The starting design is a 116-residue nanobody that sits against a helical face of the ribosomal protein S18 acetylase RimI, from the Terrabacteria group, and reaches onto neighbouring loops. All structures here are models, and the binding effects are predicted from them rather than measured.

Target sequence: MHIRRLNPEDAMSFRELRLRALKDHPDAFGTSYEEAANLSIEKTAEKLKPSPDAFVLGAFDEAGKLVGMVGFHREKGMKKRHKGVIWGMYCLPECRGKGVGKALLAEAVKRARKMKGLELITLRVVASNDPAKNLYLSVGFRTWGKEPRSLKIGSRYMDQELMVLDFG

Starting nanobody: QVQLQESGGGLVQAGGSLRLSCVASGRSLSDNTMVWFRQAPGKERKFVAAIKGGATIYAESVKGRFTISRDNAKNTVHLQMNSLKPEDTAVYYCHSYNYLRSESYWGKGTQVTVSS

Predicted complex (target, then binder):
Amino acid sequence: MHIRRLNPEDAMSFRELRLRALKDHPDAFGTSYEEAANLSIEKTAEKLKPSPDAFVLGAFDEAGKLVGMVGFHREKGMKKRHKGVIWGMYCLPECRGKGVGKALLAEAVKRARKMKGLELITLRVVASNDPAKNLYLSVGFRTWGKEPRSLKIGSRYMDQELMVLDFG
Amino acid sequence: QVQLQESGGGLVQAGGSLRLSCVASGRSLSDNTMVWFRQAPGKERKFVAAIKGGATIYAESVKGRFTISRDNAKNTVHLQMNSLKPEDTAVYYCHSYNYLRSESYWGKGTQVTVSS
């Protein structure tokens, strides 16, 4: 298993992995499957271009297949640039239980700690998702709040816990 | 059982051309993404080109020189390699995937050697 930053040449596999994540866990992500399916390969590739404020990490198996991902972006605006956001955490079912998710998250945090002026990372997780919450706790995130009715999916609502990792 | 078989590799002088083919058997892969990877001795397997539907993506090192194409009727993907360089020397692997159907297939590879 090998972890690296995704580049524009990863756009097809990234798009398909993200679509699979949205199919498997429609409750867990803010973007709908339909919204993601309408994003072109070209626009996906543009989003993966190098940026000082954002990256997507991929986990690759020994044969070179993309099997997991996690996104990061710095908050925009002069009053918010001290904060970053983790998003889009997903690993293929066949790779679960092998530490892929923890390795992706640890690498994202490691890279974020090196970013000048960044002081904390936040994320949102569906309140009922204990496996994801336990993963984030294991890397040092802590819950600081709960957003009621954070996602609306049809006639259902999902609350999300707000978690933070403070660099100190 | 899906199987992928690459062909068309060989020895060629720098500046020359080769055309690789990857034939799938077992069932149609028209809905899958088809990818070429390559692996030089002692190095990691690296992306070369991919095709899904009408969309294509190329590694920067091969843009303008390599063309990926697909013939769904023959269940075949091709890689036309022009203006070959010694650094293109590698085993070339065909890969097919569909994440929604949990499908991932690899061929056994075909050797390409570009002499200076």

Numbering is sequential along each chain, not by an antibody scheme. Binder T33 in CDR1 and K52 in CDR2 meet target M12 and E16, while binder F47 and I57 touch target E9. In CDR3, Y99 lies between the target's helix and loops, L100 and S102 meet target R20, and S104 rests on target K65. Framework W106 touches target A63.

## Candidate 1: I57T+Y99F

Binder I57 rests on target E9, M12 and I41. Binder Y99 contacts target E16, L17, K65, L66 and L92, and hydrogen-bonds to the L66 backbone. Relative to the starting design, our first reference, I57T+Y99F greatly weakens the predicted association.

The variant has no reliable pose. Phenylalanine lacks the hydroxyl for the L66 bond and threonine offers less nonpolar surface, so either replacement could be responsible.

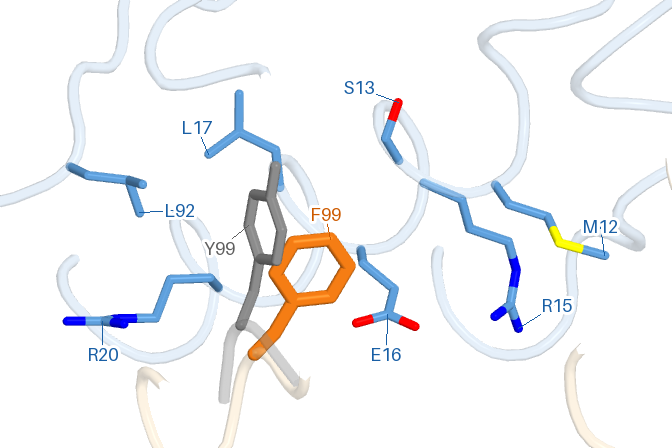
Y99F laid onto the earlier pose near target E16, L17, R20 and L92, with the old side chain gray, the new one orange and target residues blue. Here and below, any dashes link polar atoms that lie close in one sampled model; the text counts only contacts that most of the models share.

## Candidate 2: Y97F+S104T

Binder Y97 lies against target S13 and E16, hydrogen-bonding to the S13 backbone, and binder S104 touches target K65. According to the prediction, Y97F+S104T binds better than the reference, and both replacements carry forward.

F97 gives up the hydrogen bond but adds target M12, T104 hydrogen-bonds to target K65, and binder A55 picks up target I41. A nonpolar ring plausibly suits the methionine, although the new bond could matter as much.

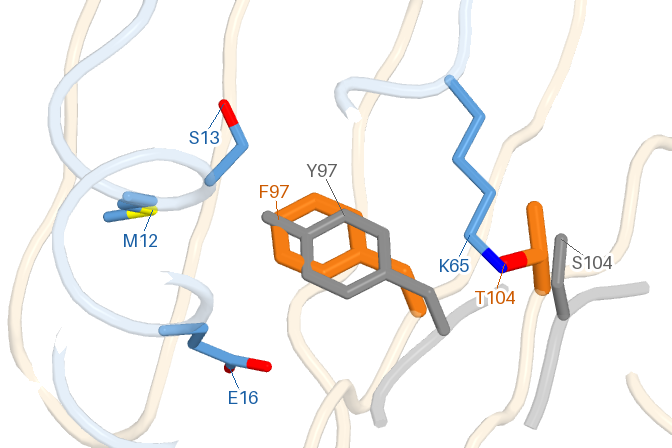
Y97F+S104T with target M12, S13, E16 and K65.

## Candidate 3: K52Y+Y99I+L100K

Binder K52 touches target M12 and forms a salt bridge with E16. Binder Y99 spans the target's helix and loops, and L100 leans on target R20 and K23. K52Y+Y99I+L100K is expected to make the nanobody a far less potent binder than the reference.

No dependable pose emerges. The salt bridge and the ring at 99 are both removed, and a positive charge arrives beside two basic target residues; any of these might hurt.

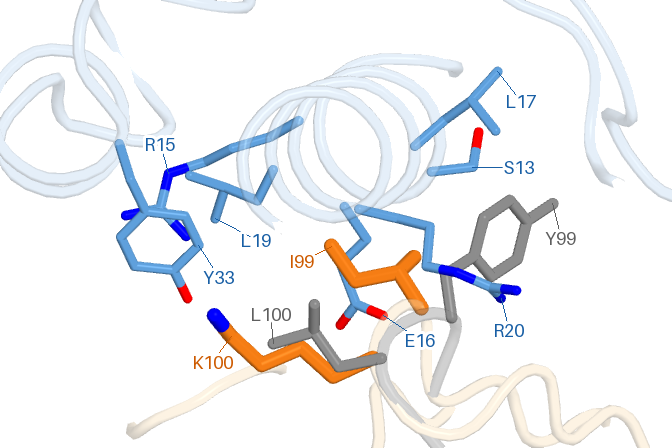
Y99I+L100K laid onto the earlier pose near target E16, L17, L19 and R20.

## Candidate 4: T33Y+I51Y+K52F

Binder T33 and K52 both touch target M12 and hold E16, by a hydrogen bond and a salt bridge respectively. Binder I51 only grazes M12. In the model, T33Y+I51Y+K52F engages the target far less strongly than the reference.

Binder Y33 hydrogen-bonds to target R15 and E16, Y51 stays peripheral, and F52 keeps only target M12. Losing the salt bridge is a likely cost, though fitting three new rings may also be difficult.

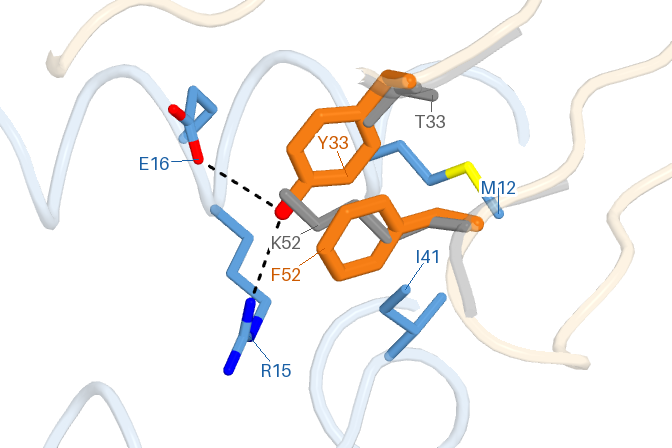
T33Y+K52F with target M12, R15, E16 and I41.

## Candidate 5: I51A+N98H

Both binder residues are marginal contacts, I51 with target M12 and N98 with target E16. Relative to the reference, I51A+N98H sharply weakens the computed association.

A51 remains marginal and H98 finds no lasting partner. Elsewhere, binder T33 loses its bond to target E16, K52 leaves target M12, and A55 leaves target I41. This suggests that one or both original residues help position their neighbours.

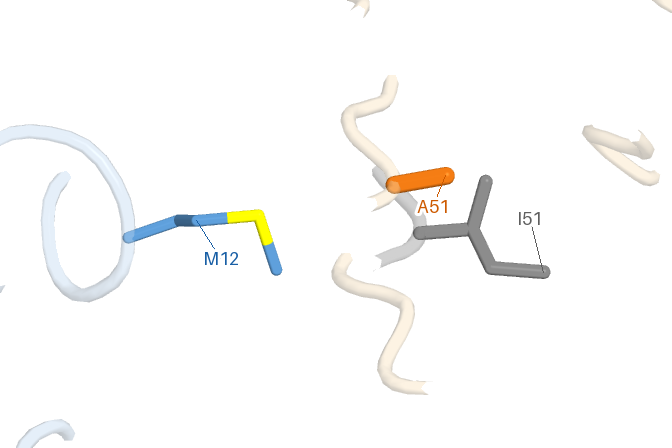
I51A beside target M12.

## Candidate 6: I57L+L100I

In the reference, binder I57 touches target M12 and I41, and binder L100 touches target R20 and K23. The prediction has I57L+L100I binding better, and it becomes the reference.

L57 now lies on target E9, A11 and M12, while I100 keeps the same partners. Binder Y99 gains packing against target R20, but T33 and Y99 lose hydrogen bonds to target E16, and F97 leaves target M12. Leucine's shape may fit better at 57, but these mixed changes do not clearly explain the gain.

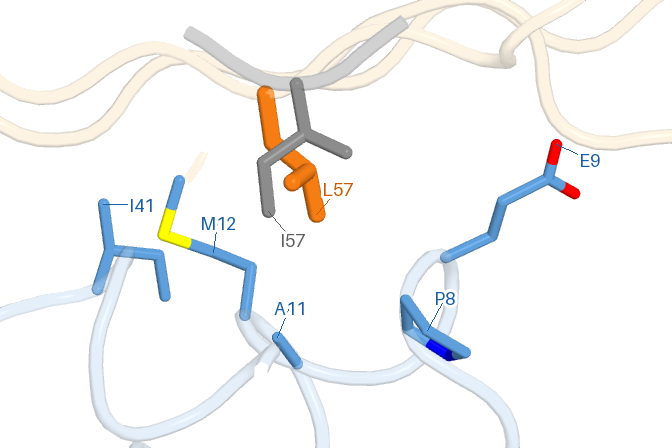
I57L with target E9, A11, M12 and I41.

## Candidate 7: S102R+T104D

Binder S102 hydrogen-bonds to target R20, and T104 now only brushes target K65. S102R+T104D is predicted to leave the binder far less potent than the reference.

The variant cannot be placed with confidence. Arginine beside target R20 could be repelled or crowded, outweighing any attraction between the aspartate and target K65.

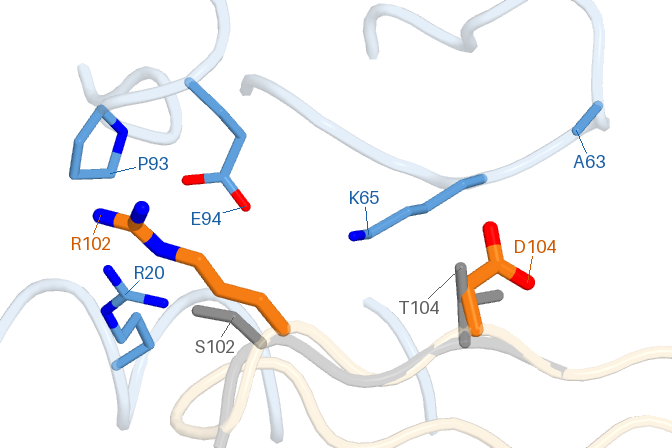
S102R+T104D laid onto the earlier pose near target R20, A63, K65 and E94.

## Candidate 8: L57F+T104A

Binder L57 sits on target E9, A11 and M12, while T104 makes little contact with target K65. As modelled, L57F+T104A engages the target much less strongly than the reference.

F57 keeps target A11 but trades E9 and M12 for P8, I41 and A45. Binder A55 loses target I41, K52 adds packing against target E16, and A104 stays marginal. The ring may be too large here, displacing A55, though alanine's share is not isolated.

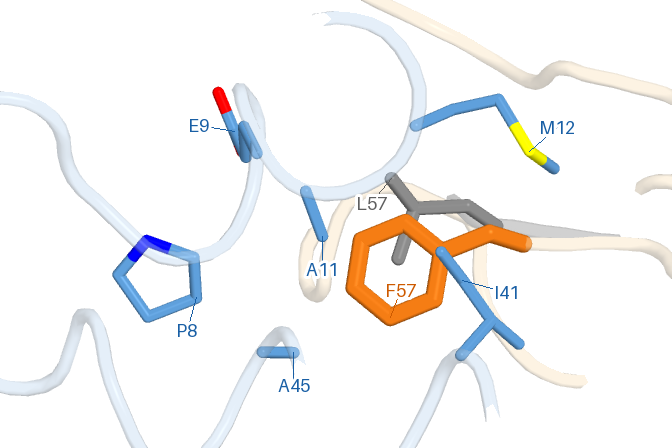
L57F among target P8, A11, M12, I41 and A45.

## Candidate 9: T56E+L57M+S102N

Binder T56 skims target M12 and I41, L57 covers target E9, A11 and M12, and S102 bonds to target R20. Against the reference, T56E+L57M+S102N greatly weakens the predicted association.

E56 has no stable contact, M57 loses target E9, and N102 bonds to target K65 instead of R20. Binder F97 regains target M12, and Y99 recovers its bond to target E16 but loses L92. The losses apparently outweigh the recoveries, with no single replacement clearly responsible.

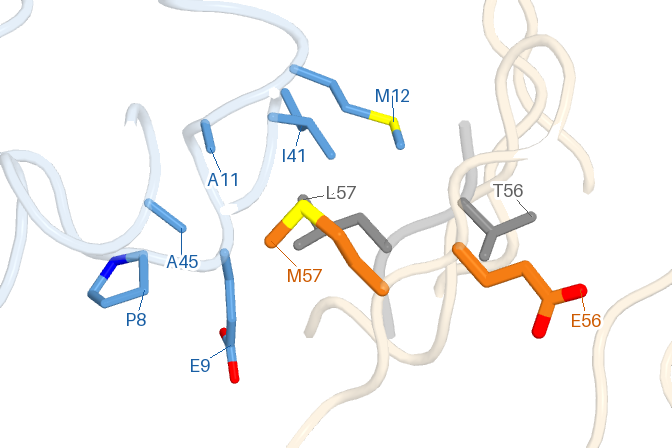
T56E+L57M with target E9, A11, M12 and I41.

## Candidate 10: I100L+S102D+T104F

Binder I100 rests on target R20 and K23, S102 bonds to that same arginine, and T104 hardly reaches target K65. According to the prediction, I100L+S102D+T104F binds better than the reference and takes its place.

The restored L100 keeps both partners, D102 forms a salt bridge with target R20, and F104 covers target A63 and K65. Binder T33 regains its bond to target E16, F97 returns to target M12, and Y99 shifts its packing from target R20 to S13. Charge pairing and broader loop coverage are both plausible contributors.

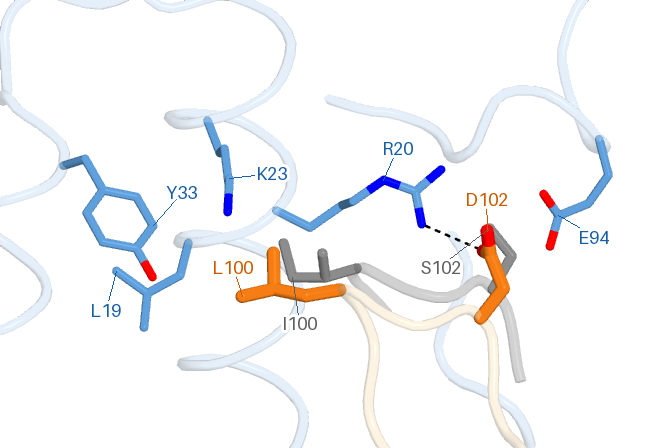
I100L+S102D with target L19, R20, K23 and E94.

## Candidate 11: A55M+Y99R

Binder A55 touches target I41. Binder Y99 nestles among target S13, E16, L17, K65, L66 and L92, bonding to the L66 backbone. A55M+Y99R is expected to make binding far less potent than in the reference.

There is no trustworthy pose to inspect. Arginine probably suits the leucine-lined site poorly, and methionine may be too long at 55.

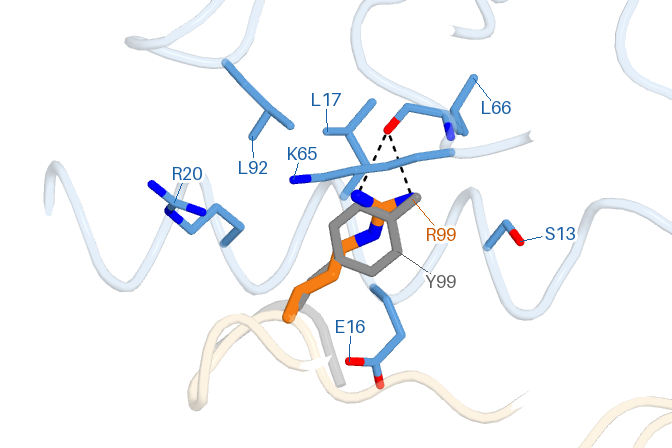
Y99R with target E16, L17, K65, L66 and L92.

## Candidate 12: L100M+F104Q

Binder L100 contacts target R20 and K23, and F104 lies over target A63 and K65. The modelled L100M+F104Q variant engages the target far less strongly than the reference.

M100 adds target L19 and Y33, whereas Q104 retains only target K65. Binder T33 loses its bond to target E16, F97 leaves target M12, and Y99 leaves target S13. Extra reach at one edge seems not to compensate for a looser centre and the missing ring.

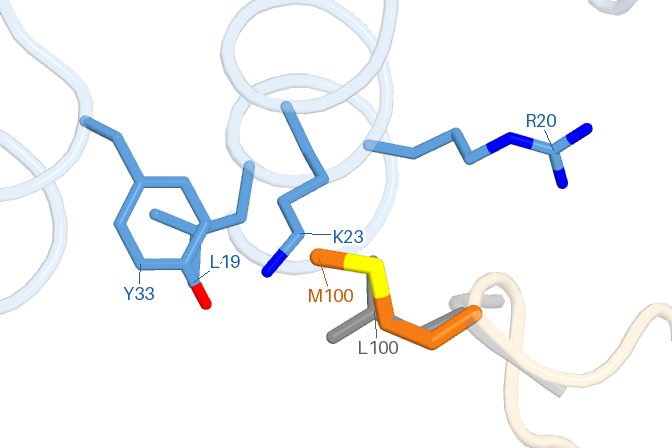
L100M with target L19, R20, K23 and Y33.

## Candidate 13: I51F+D102W

Binder I51 scarcely meets target M12, while D102 pairs with target R20. Relative to the reference, I51F+D102W severely weakens the computed association.

F51 remains peripheral, and W102 lies on target L92 and E94 with the salt bridge gone. Binder Y99 loses target S13 and K65, and F104 loses target A63. The tryptophan may unseat CDR3, although added bulk at 51 could contribute.

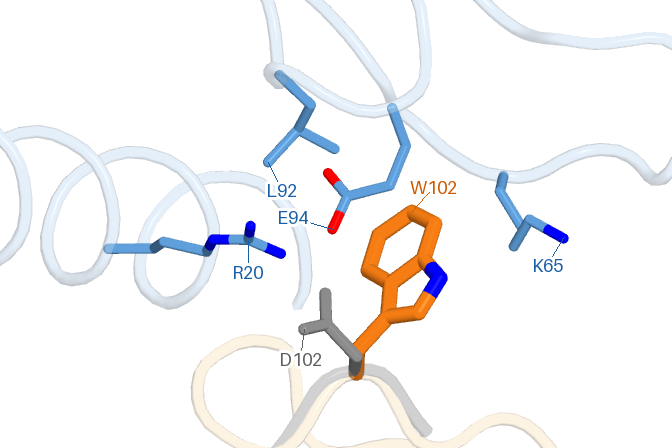
D102W with target R20, K65, L92 and E94.

## Candidate 14: K52Y+F97Y+D102N

Binder K52 and D102 form salt bridges with target E16 and R20 respectively, and F97 touches target M12, S13 and E16. K52Y+F97Y+D102N is predicted to bind worse than the reference.

Y52 keeps target M12, Y97 exchanges that methionine for a bond to the target S13 backbone, and N102 hydrogen-bonds to target R20. Binder A50, Y99 and F104 lose target M12, K65 and A63 respectively. Removing both salt bridges probably costs more than the neutral bonds return.

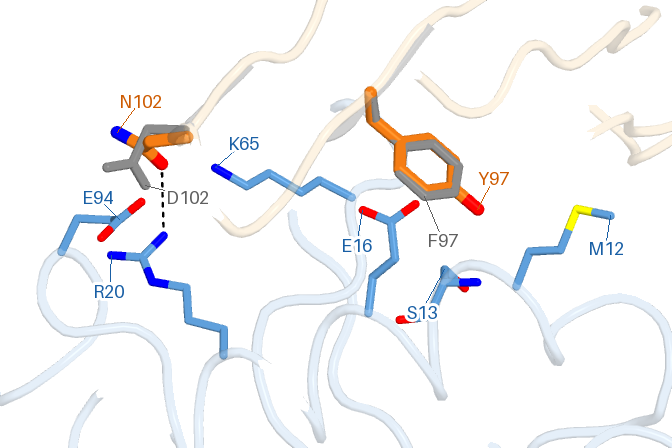
F97Y+D102N with target M12, S13, E16 and R20.

## Candidate 15: K52R+F104E

Binder K52 meets target M12 and E16, and F104 covers target A63 and K65. K52R+F104E is expected to render the binder much less potent than the reference.

R52 preserves both contacts but brings its charge close to target R15. E104 forms a salt bridge with target K65 and loses A63. Binder E60 gains a backbone hydrogen bond to target E9, but F97 leaves target M12 and Y99 loses packing with target S13 and L66. Repulsion and poorer packing may outweigh the added polar contacts.

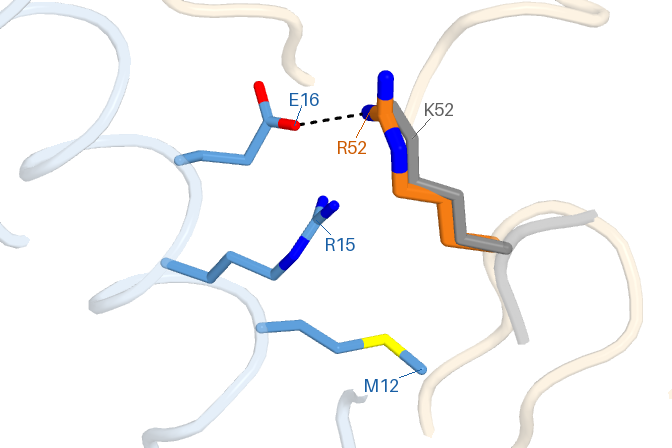
K52R with target M12, R15 and E16.

## What the target wants

The best design is candidate 10, predicted to bind far better than the start and differing from it by I57L+Y97F+S102D+S104F.

Final nanobody: QVQLQESGGGLVQAGGSLRLSCVASGRSLSDNTMVWFRQAPGKERKFVAAIKGGATLYAESVKGRFTISRDNAKNTVHLQMNSLKPEDTAVYYCHSFNYLRDEFYWGKGTQVTVSS

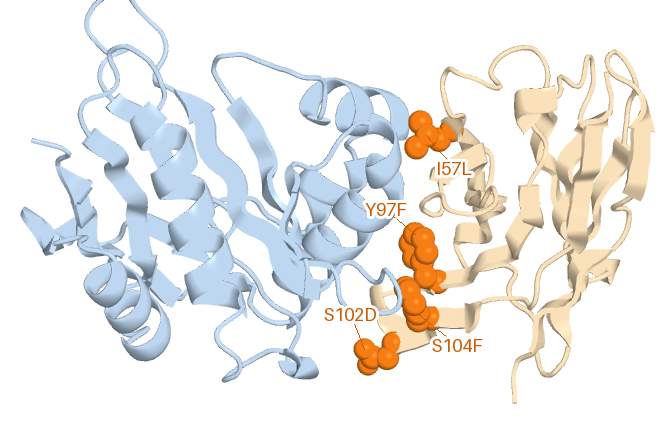
The final complex, with the target pale blue, the binder pale orange and side chains that differ from the start as orange spheres.

The predictions favor tyrosine at binder position 99, its ring among target L17, L66 and L92 and its hydroxyl bonded to the L66 backbone. Every candidate replacing it lacks a reliable pose. They also favor complementary charges along the helix: lysine at 52, supported by binder T33, for target E16, and aspartate at 102 for target R20.

Around these, the preferred binder side chains are nonpolar: leucine at 57 against target E9, phenylalanine at 97 on target M12, leucine at 100 along target R20 and K23, and phenylalanine at 104 over target A63 and K65.

The models disfavor removing the salt bridges, bringing positive charge close to target R15 or R20, putting large rings at 52, 57 or 102, and disturbing binder I51 despite its slight contact. Since every candidate combines replacements, these single-position preferences remain inferences.